The target is a nuclear transport factor 2 family protein from Dyella.

Target sequence: MKLRTLVLATALMGCLANACYAAEQDAHVMEPVHRFFDALGRQDRNDMLAVVAPAIDITSVQKNALHRLSIEKLADAIAAHRGGAIAEHIDDPVVHVDHDLAVVWAPYKFTIDGRVDHCGTDVLTLGKIKGRWLIIGISDNERKEPCQ

Starting binder sequence: GEEIVEELRKAAKKDNFAKIEEILRFLKEQQELGGKGELSPEELKKVAKKVAKIFAEKAKKDPDEEFLYMLIFFGLGKILTEEDQEEILKEVS

Predicted structure:
Amino acid sequence: MKLRTLVLATALMGCLANACYAAEQDAHVMEPVHRFFDALGRQDRNDMLAVVAPAIDITSVQKNALHRLSIEKLADAIAAHRGGAIAEHIDDPVVHVDHDLAVVWAPYKFTIDGRVDHCGTDVLTLGKIKGRWLIIGISDNERKEPCQ
Amino acid sequence: GEEIVEELRKAAKKDNFAKIEEILRFLKEQQELGGKGELSPEELKKVAKKVAKIFAEKAKKDPDEEFLYMLIFFGLGKILTEEDQEEILKEVS
């Protein structure tokens, strides 16, 4: 095998290994995000809070203002809801990871009985704490159709 | 009737969602019983309207919690008609 061929093959294998590592890291970061929204659809307060750091707020940008809501109040209200089936659907999230810190850019649709009620983007920050990725911050906006 | 509404008013004032959930579960169960429970369909609708008004007023007063109380308000659409809900929202606006 000529030296140029060996160098090219080694570089290609290194690129494949880095891509697999990056995809595995993204999946580990996305696991608590998926669990959070799955728990929201099941209206399971405890499962929602199990993947979130204590005492965080959701900061929403809407109506030309900032709104702040505790995650515990959101989880309690979701659990109390007795209307139609609710779900928040994440579309094509973008993940960036730096060791023990991550950010997720997650376009979403919020549905009631399968009908889109509103959409927007969730921005989630995560921290790796004691070997676990936890949601440590949520910001969002809200808009009516058309959604992406 | 009036005892349930007063219980809910107190719970909403304190953001006691555990108590709110308890009351909403009771109202849903009464609807599912179709008049065979503690509340007639007429009494249930009357209570649901008063409860819905409390949620709408709370949502208007506290913009940070607006989503929470409006989600719960629209959840009463299984008991109330869209016309009932529109009338309540207009009254509170």

All structures and binding outcomes here are computed predictions, and none is measured in an experiment.

## Design 1: E21G

What does E21G, in the binder's second helix, do to binding?

Prediction: Computed binding goes up sharply. Glu21 lies against target Ala80 and Arg82 and forms a salt bridge with the arginine. Gly21 instead hydrogen-bonds to Arg82 through its backbone, and binder Glu65 gains packing against target Lys73. Removing the side chain may allow a closer approach that outweighs the lost bridge. E21G joins the parent sequence, the best design so far.

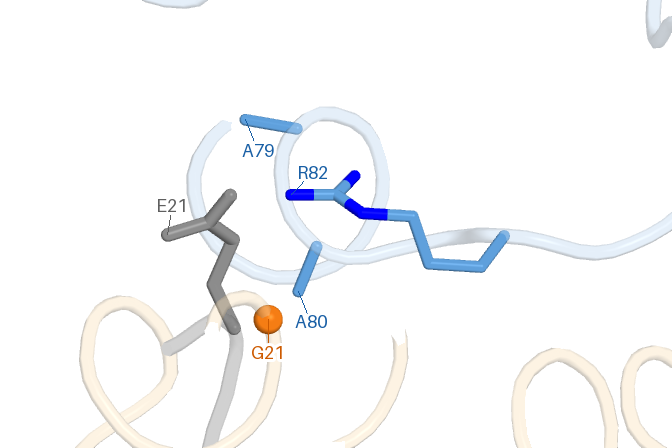
E21G beside target Ala79, Ala80 and Arg82, with the old side chain gray, the new residue orange and target residues blue. These views use one predicted model apiece and draw its polar contacts as dashes; the text follows the consensus of the predictions, so the two can differ.

## Design 2: D15I

How does the binder respond to D15I in one of its loops?

Prediction: The replacement is strongly disfavored by the calculation. Asp15 rests against target Lys73 and pairs with its charge, whereas the variant cannot be placed reliably on the target. Isoleucine cannot form that salt bridge, which probably accounts for the loss. Asp15 stays.

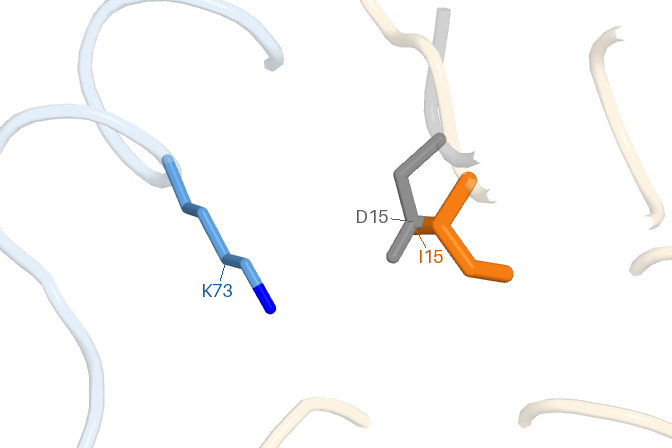
D15I with target Lys73.

## Design 3: L71K

What follows when L71K puts a positive charge in the fourth helix?

Prediction: This is expected to hurt badly. Leu71 touches target Ile78 and His81, but with lysine no dependable binding arrangement emerges. The likely cost is drawing a charged group out of water into a largely nonpolar contact. The parent sequence keeps Leu71.

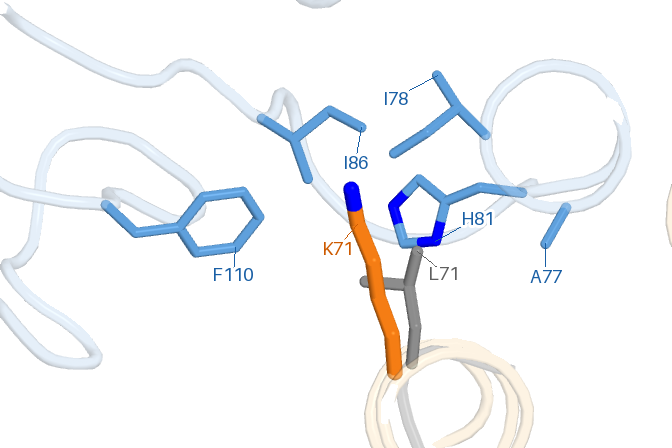
L71K overlaid on the parent's pose, with target Ala77, Ile78, His81, Ile86 and Phe110.

## Design 4: F74K

And what of a lysine one helical turn along, through F74K?

Prediction: F74K is predicted to be beneficial. Phe74 has no consistent partner, while Lys74 makes a salt bridge with target Asp117, apparently outweighing the nearby positive charge of target Lys144. Binder Pro63, Phe67 and Leu71 gain contacts with target His67, His118 and Phe110, respectively, although Gly21 loses its hydrogen bond. F74K is carried forward.

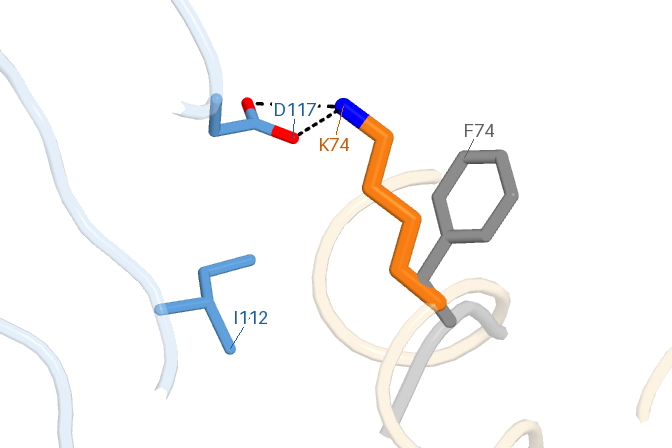
F74K with target Ile112 and Asp117.

## Design 5: A12V

Does the added bulk of A12V in the first helix matter?

Prediction: The replacement is predicted to be neutral. Neither residue engages the target steadily. Binder Pro63 and Glu65 lose their packing against target His67 and Lys73, at no evident cost. Ala12 remains.

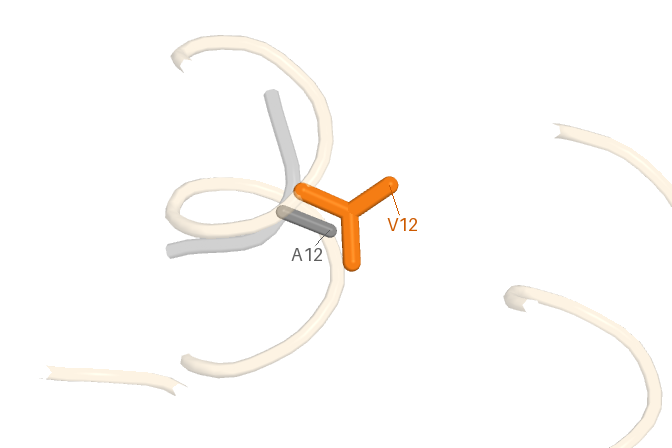
A12V, with no target residue near enough to draw.

## Design 6: K13E

What happens when K13E reverses the charge next door?

Prediction: Computed binding is essentially unchanged. Neither Lys13 nor Glu13 has a lasting target contact, so the sign of the charge probably matters little here. K13E is not kept.

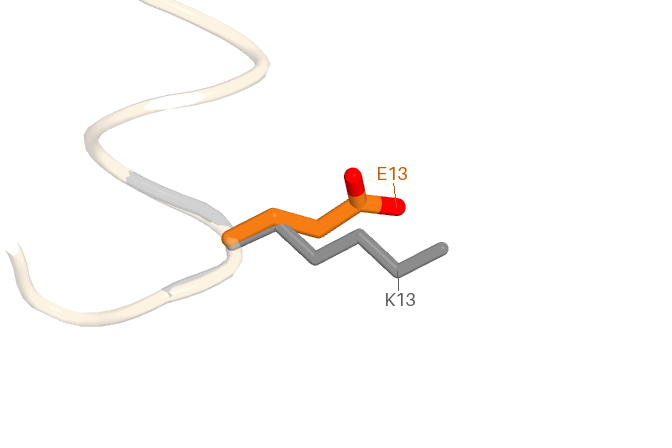
K13E, with no target residue within drawing range.

## Design 7: G75Y

How does G75Y, which adds an aromatic ring to the fourth helix, fare?

Prediction: The predicted effect is strongly negative. Gly75 only grazes target His81 and Gly83, and the tyrosine variant yields no trustworthy model of the complex. The helix probably passes too close to this target loop to leave room for a ring. Gly75 is retained.

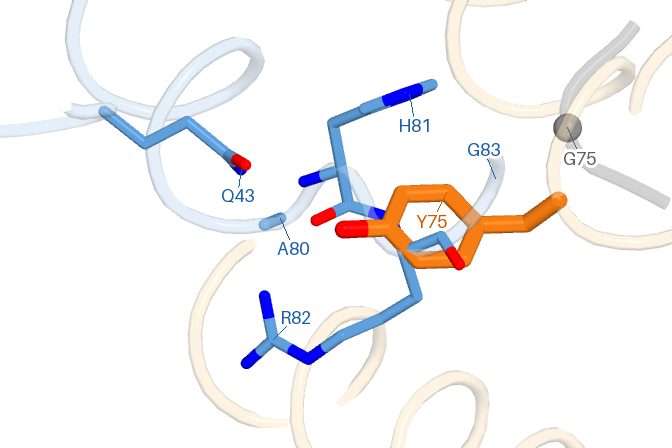
G75Y overlaid on the parent's pose, with target Gln43 and Ala80 through Gly83.

## Design 8: I72F

What does a ring do elsewhere on that helix, with I72F?

Prediction: I72F is expected to help. Ile72 makes no steady contact, but Phe72 lies against target Ala77 and Ala80. Their small methyl groups plausibly offer a shallow nonpolar surface that the longer side chain can reach. Binder Asp64 also gains packing against target Arg68, while binder Pro63, Glu65 and Lys78 lose theirs against target His67, Lys73 and Gly83. I72F enters the parent sequence.

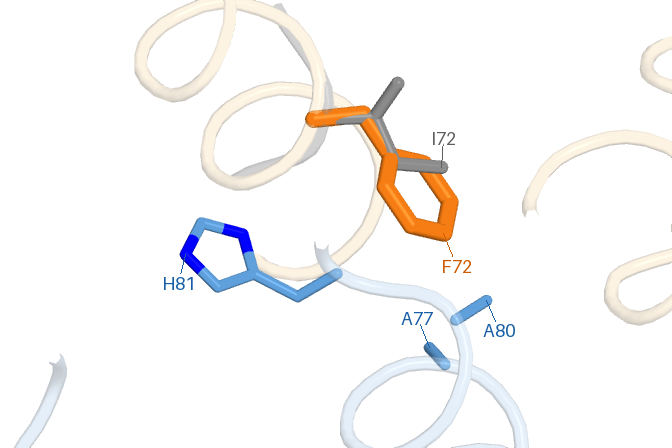
I72F with target Ala77, Ala80 and His81.

## Design 9: L24A

What comes of shortening a side chain in the second helix with L24A?

Prediction: The calculation shows no real preference. Both Leu24 and Ala24 touch target Arg82, suggesting that a methyl group suffices for this contact. The parent sequence is unchanged.

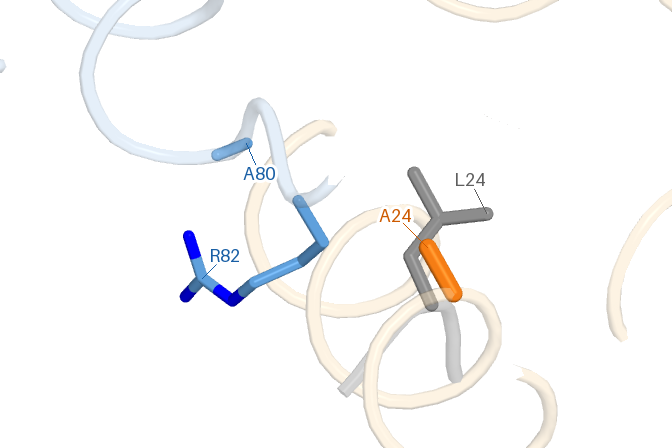
L24A with target Ala80 and Arg82.

## Design 10: F17Y

Does the hydroxyl that F17Y adds to the second helix make a difference?

Prediction: Computed binding goes down. Both rings sit against target Lys73, Asp76 and Ala77, so the contacts do not explain the decline. One possibility is that the hydroxyl sheds water without finding a hydrogen-bond partner. Phe17 stays.

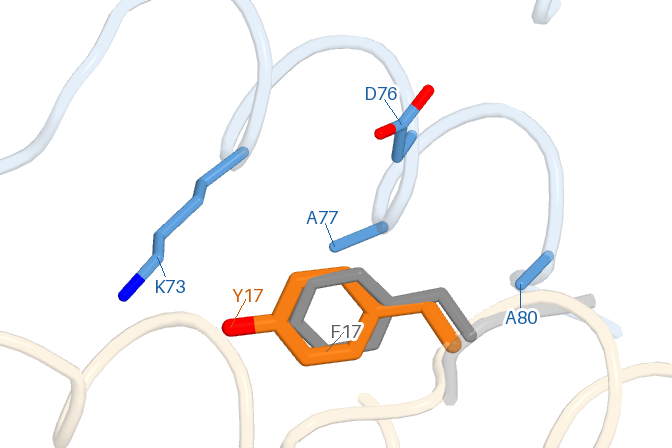
F17Y with target Lys73, Asp76, Ala77 and Ala80.

## Design 11: E65Y

What is the effect of E65Y, in the loop before the fourth helix?

Prediction: It is predicted to be highly deleterious. Glu65 forms a salt bridge with target Lys73, while Tyr65 finds no stable partner. The binder shifts, its Leu68 loses contact with target Lys73, and its Lys78 loses a salt bridge to target Asp113. The glutamate may therefore help position the whole helix, and it is kept.

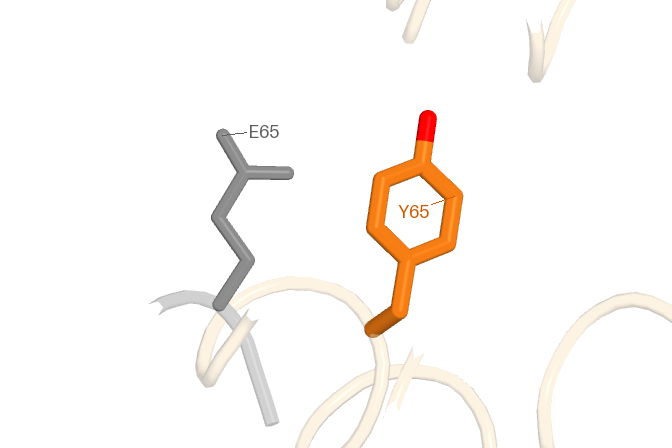
E65Y with the old binder overlaid on the new pose and no target residue close enough to show.

## Design 12: K78R

Does the kind of positive side chain matter at K78R, in the fourth helix?

Prediction: The predicted effect is negligible. Lysine and arginine each form a salt bridge with target Asp113, so charge seems to count for more than shape. Lys78 remains.

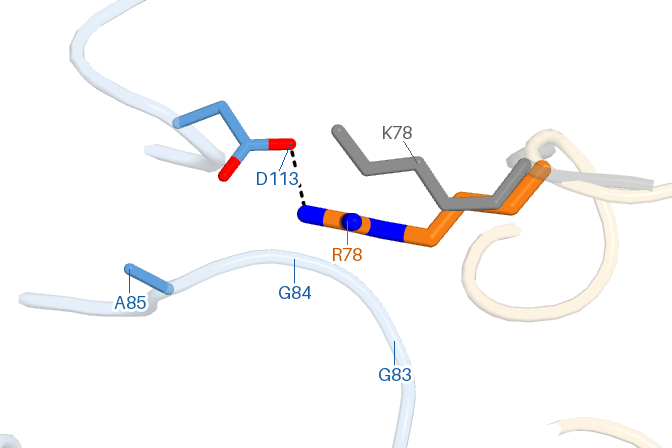
K78R with target Gly83, Gly84, Ala85 and Asp113.

## Design 13: L71H

Back at binder position 71, how does L71H compare?

Prediction: Computed binding falls steeply. Leu71 now contacts target His81 and Phe110, and histidine keeps only Phe110. Binder Phe67 also loses contact with target Leu74 and Phe110, though binder Pro63 gains a backbone hydrogen bond to target His67. Together with L71K, this suggests that the site suits polar side chains poorly. L71H is dropped.

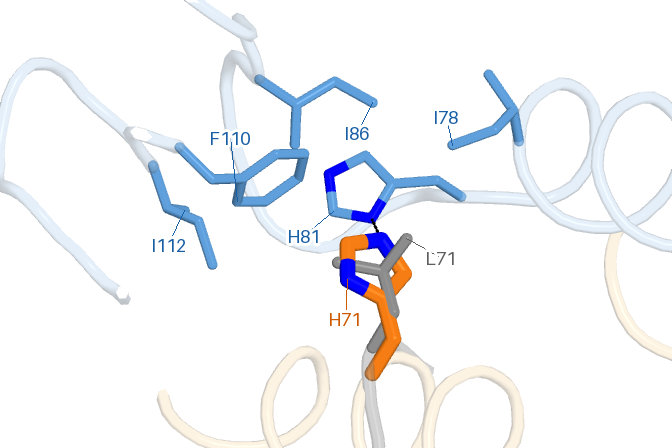
L71H with target Ile78, His81, Ile86, Phe110 and Ile112.

## Design 14: F17V

What if F17V exchanges the ring for a small branched side chain?

Prediction: The calculation heavily disfavors it. Phe17 spans target Lys73, Asp76 and Ala77, but valine reaches only Asp76. Binder Asp64 also loses its hydrogen bond to target His67, and binder Leu68 parts from target Leu74. Valine seems too short to seat the binder along this target helix, so Phe17 is retained.

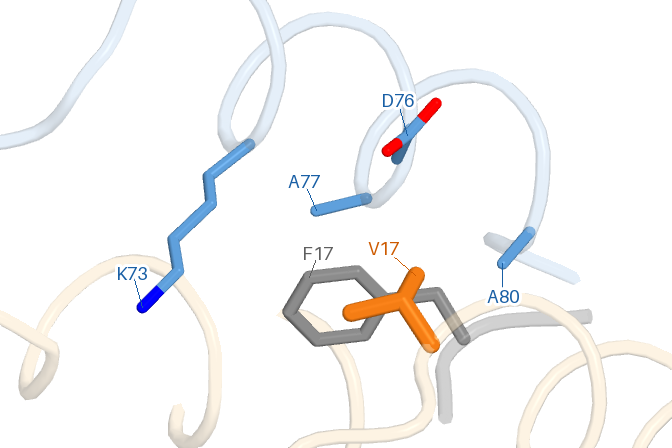
F17V with target Lys73, Asp76, Ala77 and Ala80.

## Design 15: F67V

What does the same exchange do in the fourth helix, as F67V?

Prediction: Computed binding holds about level. Phe67 nestles against target Leu74, Phe110 and His118, whereas Val67 merely brushes target Leu69. The contacts do not explain why losing so much packing costs so little. F67V is not adopted.

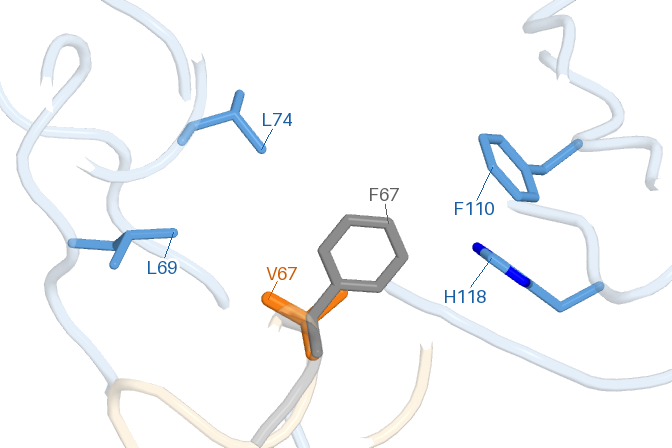
F67V with target Leu69, Leu74, Phe110 and His118.

## What the target wants

The best design combines E21G, I72F and F74K. Its predicted binding is far better than that of the start, and its interface is modelled with confidence.

Final binder sequence: GEEIVEELRKAAKKDNFAKIGEILRFLKEQQELGGKGELSPEELKKVAKKVAKIFAEKAKKDPDEEFLYMLFFKGLGKILTEEDQEEILKEVS

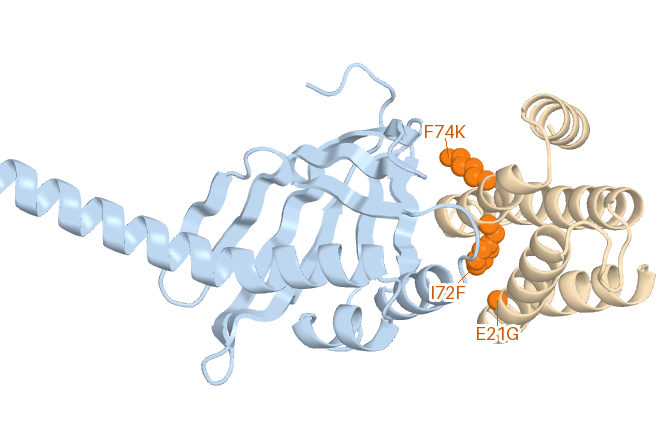
The final complex, with the target pale blue, the binder pale orange and side chains that differ from the start as orange spheres.

The predictions favor a nonpolar center of binder Phe17, Leu68, Leu71 and Phe72, covering the target from Lys73 to His81 and reaching its Phe110. Phenylalanine is preferred to tyrosine and especially valine at binder position 17, and to isoleucine at 72. Position 71 favors leucine over lysine or histidine. Leu68 is supported only by its contacts, and position 67 tolerates valine.

Around this center, the calculation favors complementary charges: binder Asp15 and Glu65 for target Lys73, binder Lys74 for target Asp117, and lysine or arginine at binder position 78 for target Asp113. It also favors glycine at binder positions 21 and 75, beside the target loop that carries Arg82. The predictions argue against trading the acids at 15 and 65 for bulky uncharged residues, making position 71 polar, shrinking Phe17 or crowding position 75.